Researcher: The binder starts out covering the N-terminal helices of Cmr5, a CRISPR type III-B protein from Sphingobacterium, along with patches further down the chain.

The target is: MTLKEEIKWLDSFIKRQLKQGDDVTFLRSILTRLKGLERKELPSPYHNLAMGFYYNWLRGFNLPEIRNPSQGKAMKSILVQLKDASNQKTEESAFESFKVILTHWGRLNVSLQRNKSLAAINKNLLEIIDKIKNGASKQQSNRMEADAFHDRITRKTYGNTSKDS

The starting minibinder is: SADERRVNRMLDIHEEALRMAGSPEEAIRGLVHLLEAFSRMQDDGLEITEENRRRYRRLVEAFRRRILQ

Here is the predicted structure of the unmutated complex.
Amino acid sequence: MTLKEEIKWLDSFIKRQLKQGDDVTFLRSILTRLKGLERKELPSPYHNLAMGFYYNWLRGFNLPEIRNPSQGKAMKSILVQLKDASNQKTEESAFESFKVILTHWGRLNVSLQRNKSLAAINKNLLEIIDKIKNGASKQQSNRMEADAFHDRITRKTYGNTSKDS
Amino acid sequence: SADERRVNRMLDIHEEALRMAGSPEEAIRGLVHLLEAFSRMQDDGLEITEENRRRYRRLVEAFRRRILQ
């Protein structure tokens, strides 16, 4: 979601909670603060969400979670490149593409699969994107383009990580 | 269940995002994404357990505390 979409969604959610008789005082304060942020350059939520997704994904391989500044720099570079490669040119689309890459990691060749570090993903990102997009394009000849892609992201992003046995 | 595991993974991801939040503004946006993700799972008809709901409520409260500090 963009900040405008977050505001719109939260406004609708607050209205739903009010109809259910719930106290919305805190949520209204959040909505007011989001609207205040719309006028300023904002910290993106997607770097922290992407890091959360990445560490959860690593846990599925029983790999250590290395937390250092170079990992943060690698993630920023990955998200910038994914944004630039996307049609929408948004931080949200970059985050969605990052989730797709990790969700479909097993489709990569063995040499790419072997090193799961953010530094390696950043270094090989163009090749990784190409292999995943070309795989999707081959399957698209079966007319499963945008709907199947979005559906797979939504269902697989939270439902099936390598942590699952 | 598969649905229970999907909810737990969503909660794990947002819990990490909270730990990494470096400002109240990052925590605010993280909270909105958590609320939206859980609401979407409810609307999609996922089987959400009582343990899932308790964990979700605790995580929302953790975000609230971070934002109000």

Modeller: Its second helix lies along those N-terminal helices, flanked by its first and third. All structures and binding effects here come from computation, not measurement.

Researcher: Take binder mutations M10->L, D12->W and L35->P, at residues touching target Y158, N56 and W9 respectively. Is the predicted effect on affinity positive, negative or null?

Modeller: Strongly negative, with no reliable pose. Proline probably disrupts helix 2. The start remains our template, the best design so far.

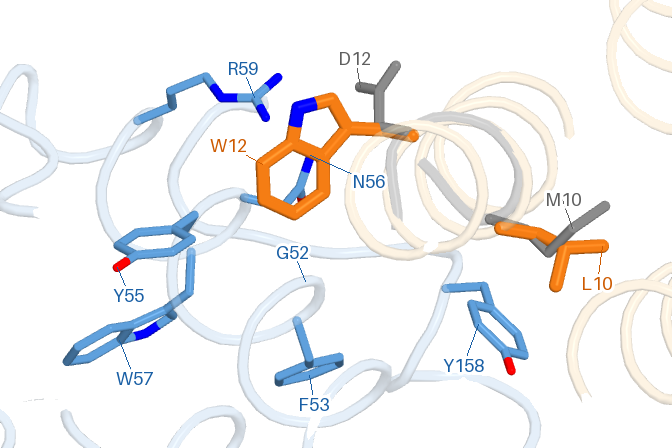
D12->W and M10->L on the template's pose near target N56 and Y158, with old side chains gray, new ones orange and target residues blue. Only one of the repeated predictions is pictured each time, with dashes for its possible hydrogen bonds; some don't hold up in repeat predictions, and the text doesn't count them.

Researcher: M10->L, E36->L and A37->F change contacts with target Y158, M1 and W9. Do they bring stronger predicted binding?

Modeller: No, it weakens. The placement is too uncertain to show why.

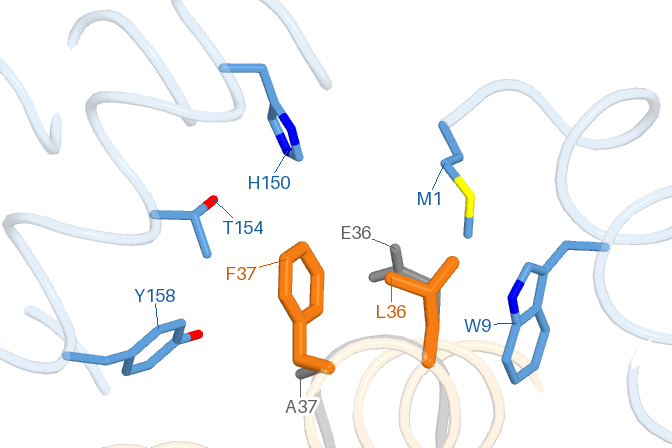
E36->L and A37->F near target M1, W9 and Y158.

Researcher: Binder R9 pairs with target D164, while E36 and S39 touch target W9. Is modelled binding enhanced by R9->F, E36->M and S39->T?

Modeller: No, essentially unaltered. F9 meets target F53, M36 keeps its partners, and T39 trades a hydrogen bond to target R16 for contact with F13. New packing may offset lost polar bonds.

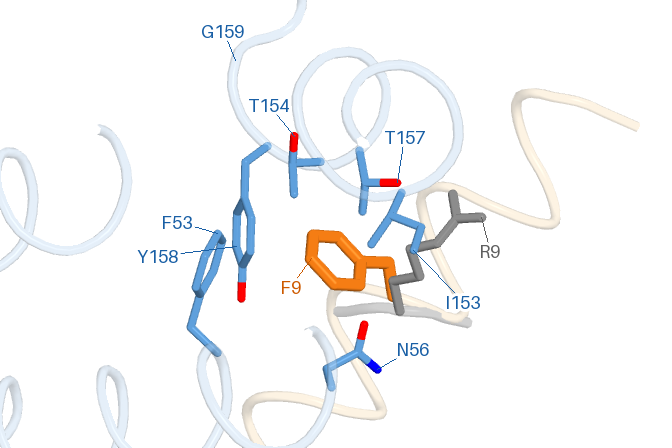
R9->F near target F53, N56 and T157.

Researcher: Binder R5 has no steady partner, R29 forms a salt bridge with target E6, and L35 rests on target W9. What is the predicted effect of R5->N, R29->I and L35->F?

Modeller: Negative, and no dependable pose emerges. Losing the bridge may contribute.

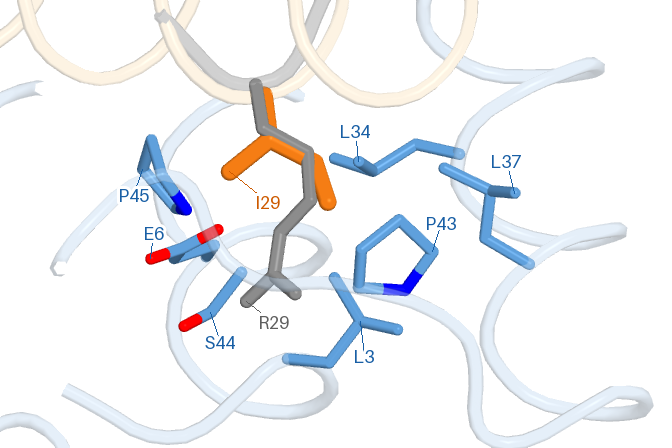
R29->I near target L3, E6 and P45.

Researcher: R9->M, E16->F and E36->W replace partners of target D164, R67 and W9 respectively. Is stronger binding expected?

Modeller: No, weaker. M9 reaches target F53, F16 adds target N48 and M51, and W36 adds target T161, perhaps too little to repay two lost salt bridges.

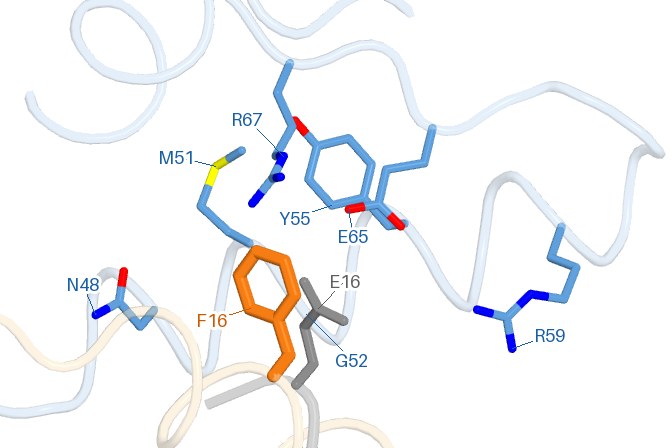
E16->F near target M51, Y55 and R67.

Researcher: Binder M20 touches target N48 and M51, and R29 and V32 both meet target E6. Do M20->H, R29->G and V32->G enhance predicted binding?

Modeller: No, it is greatly diminished, without a settled pose. Two glycines likely strip away packing and loosen the helix.

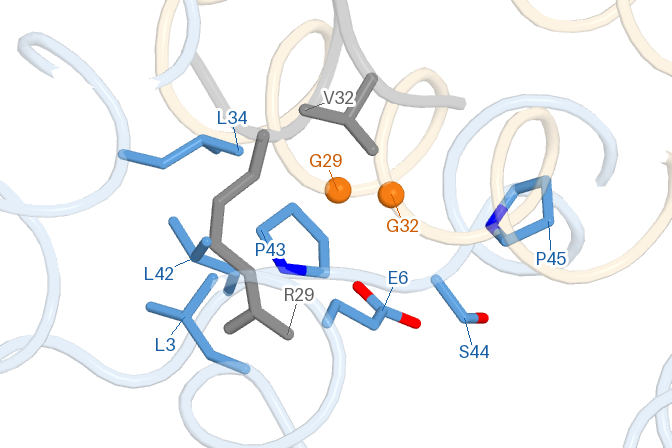
R29->G and V32->G near target L3, E6 and L34.

Researcher: D12->L, R29->E and D43->L alter polar links to target N56, E6 and R16. Which way does computed affinity go, if it moves?

Modeller: Down, with the placement unresolved. Two salt bridges become impossible, and E29 may repel target E6.

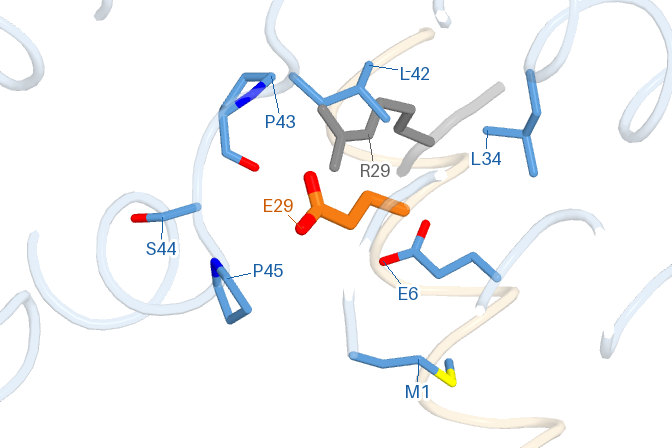
R29->E near target E6 and P45.

Researcher: Do R29->I, L35->K and I67->V, at residues contacting target E6, W9 and I30, strengthen predicted binding?

Modeller: No, it weakens sharply, with no trustworthy pose. Besides the missing bridge, lysine may be costly to bury.

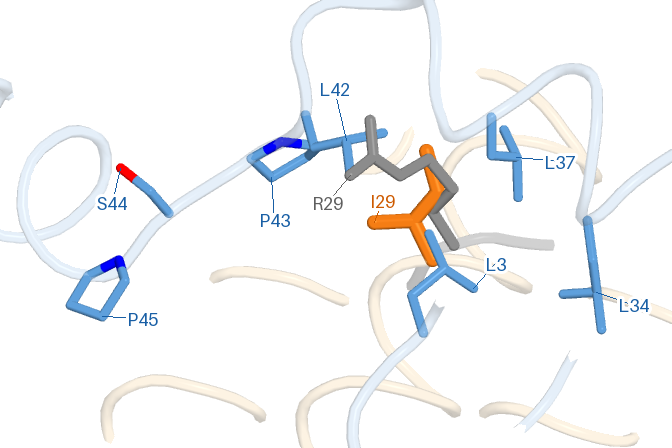
R29->I near target L3, L34 and P45.

Researcher: Binder L18 lacks steady contact, E36 touches target M1 and W9, and L68 touches target F26. Is modelled binding enhanced by L18->E, E36->K and L68->E?

Modeller: Yes, greatly, and this variant becomes the template. K36 and E68 keep those partners, and E18 stays free. The binder shifts, bringing V32 against target W9 while helix 1 loses contacts with target G52, F53 and N56. Helix 2 may sit better, but the contacts don't reveal which mutation matters.

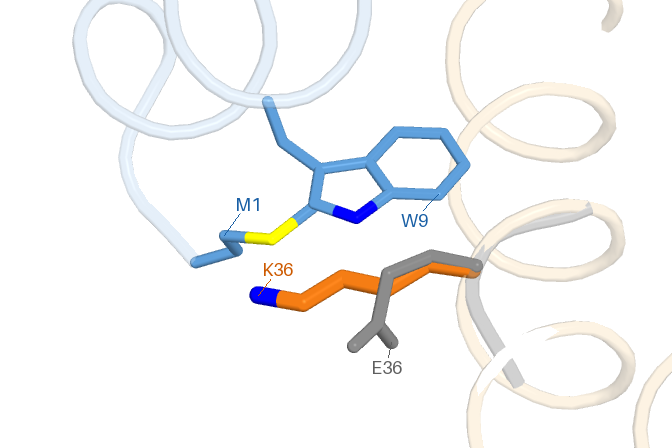
E36->K beside target M1 and W9, with the old binder overlaid on the new pose.

Researcher: Now binder M20 has no steady partner, P24 grazes target R33, and K36 lies against target M1 and W9. Is the predicted effect of M20->S, P24->D and K36->Y positive, negative or null?

Modeller: Positive, so all three join the template. D24 forms a salt bridge with target R33, Y36 covers target M1 and W9, and S20 stays free. Both the charge pair and the aromatic packing could help.

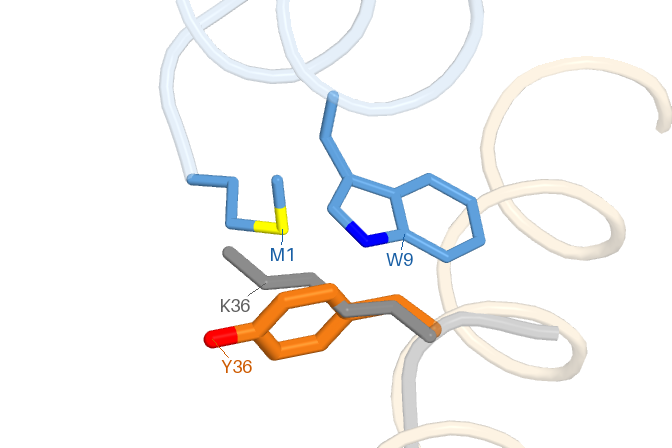
K36->Y beside target M1 and W9.

Researcher: Binder E25 touches target L37, R29 holds target L3 and E6, and D43 pairs with target R16. Do E25->R, R29->Y and D43->K bring stronger predicted binding?

Modeller: No, much weaker. In a shifted pose, R25 adds target P45 and Y29 lies among target L3, L34 and L37, but K43 holds nothing. Losing both salt bridges probably outweighs the packing.

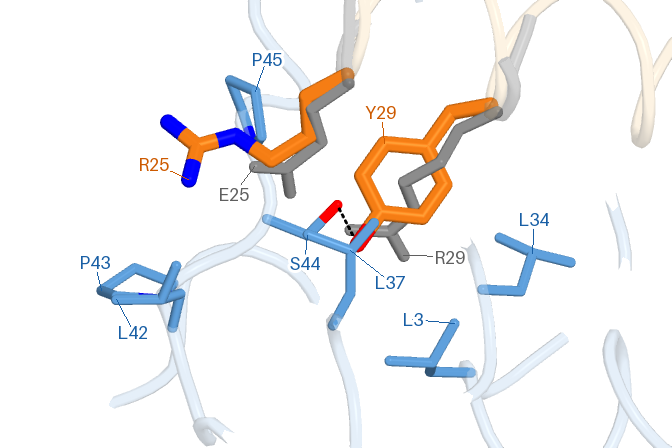
R29->Y and E25->R near target L3, L37 and P45, with the old binder overlaid on the new pose.

Researcher: Binder D24 and I28 both meet target R33, and R29 bridges to target E6. Is computed binding enhanced by D24->P, I28->L and R29->M?

Modeller: No, greatly diminished. The binder moves, L28 adds target I30, and M29 adds target L34 and L37. Extra hydrophobic contact again seems a poor substitute for two charge pairs.

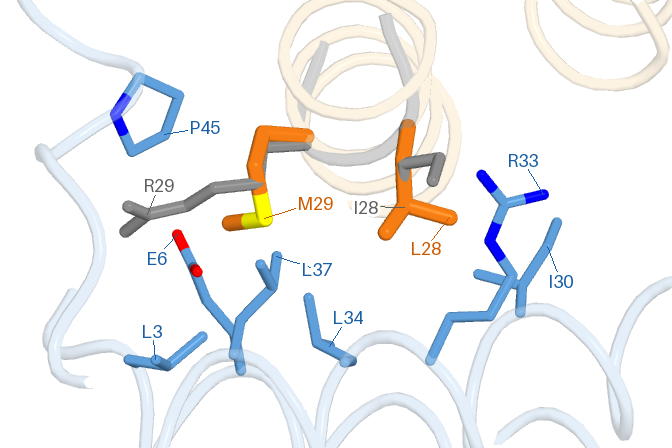
R29->M and I28->L near target E6, I30 and L34, with the old binder overlaid on the new pose.

Researcher: I28->A, R29->F and R64->M replace partners of target L34, E6 and F26 respectively. What is the expected effect on affinity?

Modeller: Strongly negative, with no clear docking position. Alanine may leave a gap, and phenylalanine cannot form a salt bridge.

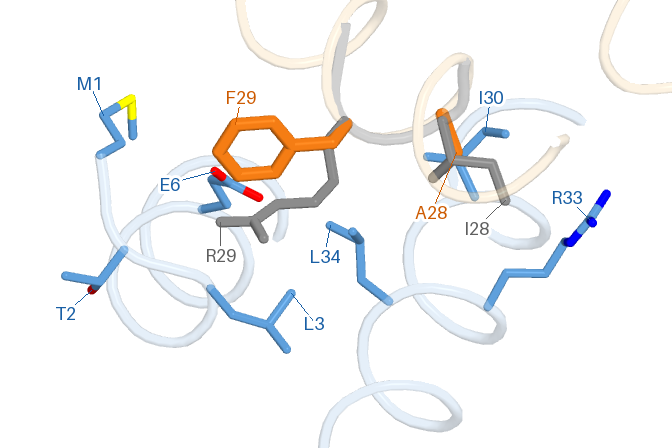
R29->F and I28->A on the template's pose near target E6, R33 and L34.

Researcher: Binder R29, L35 and S39 engage target E6, W9 and R16. Do R29->N, L35->F and S39->V strengthen modelled binding?

Modeller: No, it falls steeply. The pose changes: N29 bonds to the target's P43 backbone, F35 adds target L27, and V39 meets target W9 and F13. The lost polar links to target E6 and R16 may be responsible.

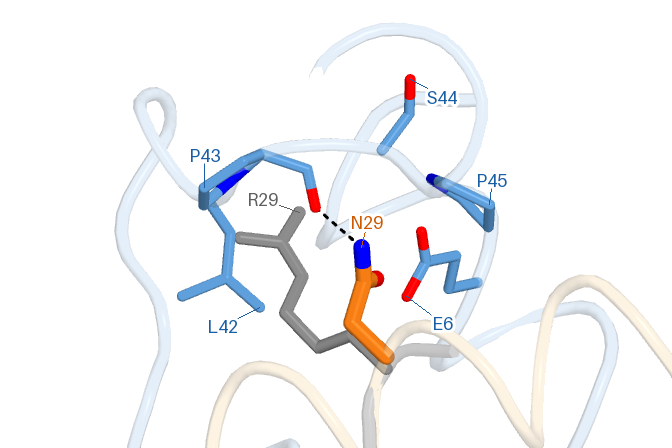
R29->N near target E6, L42 and P43, with the old binder overlaid on the new pose.

Researcher: Binder V32 nestles among target E6, W9 and L34, S39 bonds to target R16, and E68 brushes target F26. Do V32->L, S39->Q and E68->Q enhance predicted binding?

Modeller: No, it is much diminished. Q39 lies against target W9, F13 and R16, and Q68 against target F26, but L32 exchanges target W9 and L34 for L10 as the binder shifts. Leucine may be too bulky here.

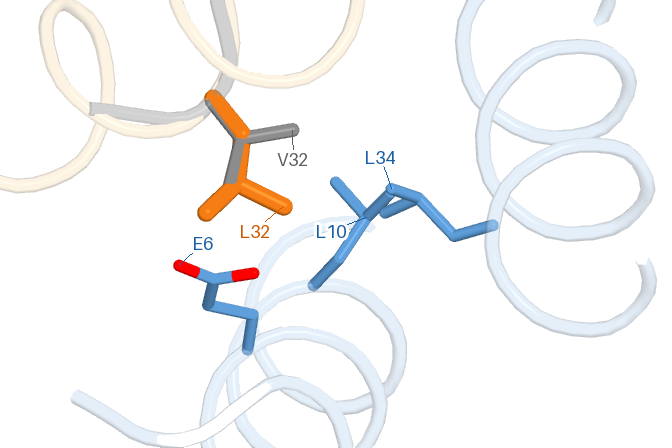
V32->L near target E6, L10 and L34, with the old binder overlaid on the new pose.

Researcher: D24->Y, R29->S and V32->I change the residues bridging to target R33 and E6, plus that valine. How does computed affinity respond?

Modeller: It drops sharply. The binder repositions, with Y24 hydrogen-bonding to target R33, S29 unpartnered, and I32 off target W9. The two missing salt bridges are plausible causes.

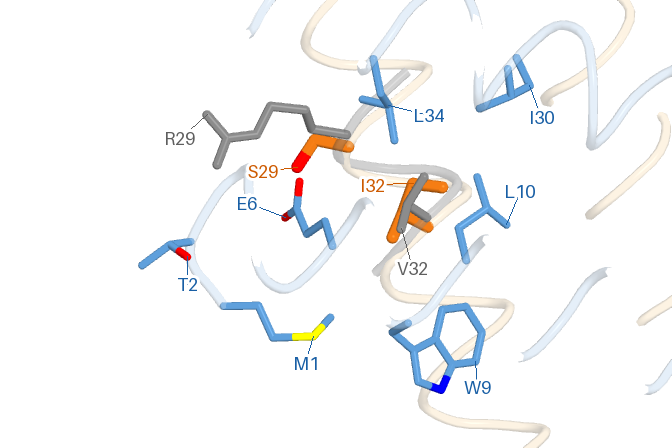
V32->I and R29->S near target E6, W9 and L34.

Researcher: Binder H33 hydrogen-bonds to target E6, D43 pairs with target R16, and R66 has no steady contact. Do H33->R, D43->E and R66->I bring stronger predicted binding?

Modeller: No, it roughly matches the template. The new arginine bridges to target E6, E43 only skims target R16, and I66 stays free. One bridge may replace another.

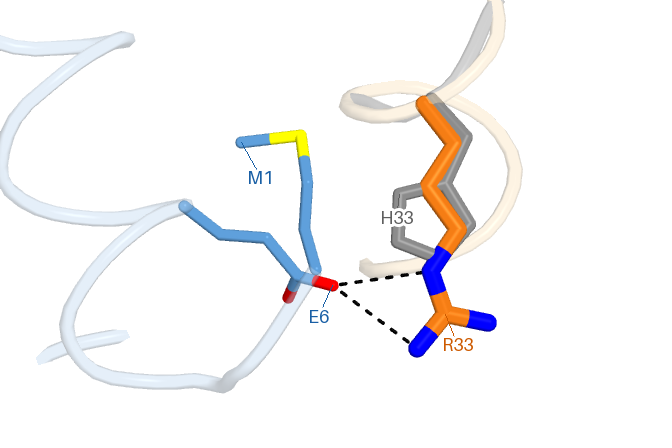
H33->R beside target M1 and E6.

Researcher: Binder E25 touches target L37, while N52 lacks a partner. Is modelled binding enhanced by E25->D and N52->Q with H33->R?

Modeller: No, essentially unaltered. D25 bridges to target K40 and the arginine to target E6. Exposed charge pairs may gain little over contact with water.

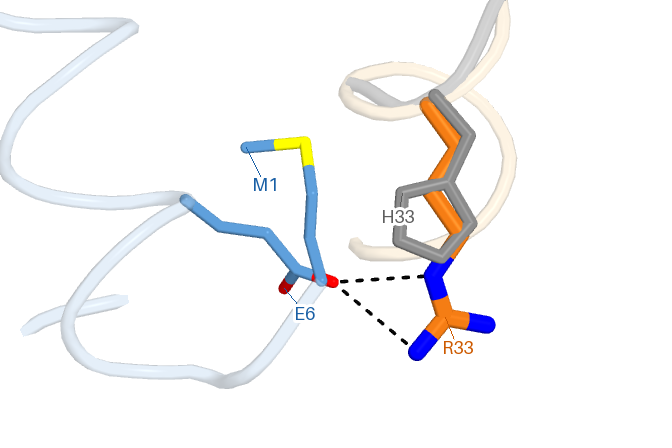
H33->R near target M1 and E6.

Researcher: Binder L35 rests on target W9, and Q42 makes no steady contact. Is the predicted effect of L35->I and Q42->E with H33->R positive, negative or null?

Modeller: About null. Arginine again pairs with target E6, I35 adds target F13, and E42 stays free. The replacements seem to do much the same jobs.

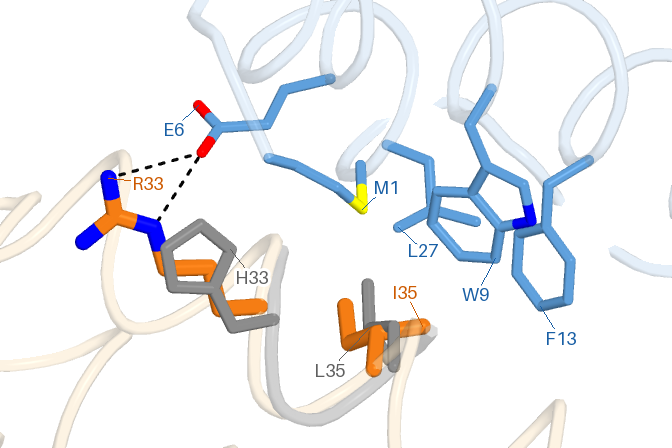
L35->I and H33->R near target E6, W9 and F13.

Researcher: Which design comes out best?

Modeller: The one carrying L18->E, M20->S, P24->D, E36->Y and L68->E, which has a confidently modelled interface and is predicted to bind far better than the start.

Its sequence is: SADERRVNRMLDIHEEAERSAGSDEEAIRGLVHLLYAFSRMQDDGLEITEENRRRYRRLVEAFRRRIEQ

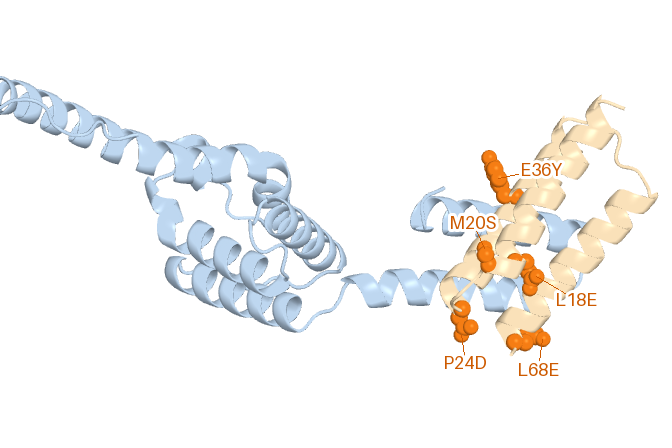
The final complex, with the target pale blue, the binder pale orange and side chains that differ from the start as orange spheres.

Researcher: What does this target want from a binder?

Modeller: The predictions favor an interface carried by helix 2, with a hydrophobic middle. Binder I28, L31, a compact V32 and an aliphatic residue at 35 cover target W9, F26, I30 and L34, while Y36 lies on target M1 and W9. From helix 3, R64 and I67 add packing against target F26 and I30.

Around that middle, they favor complementary polar groups: binder D24 for target R33, S39 and D43 for target R16, and R29 plus histidine or arginine at 33 for target E6. Every variant replacing binder R29 fares worse, although none changes it alone. The predictions also argue against proline or glycine in the middle of helix 2, extra bulk at 32, and trading salt bridges for hydrophobic contact, with the same caution that these mutations come in groups.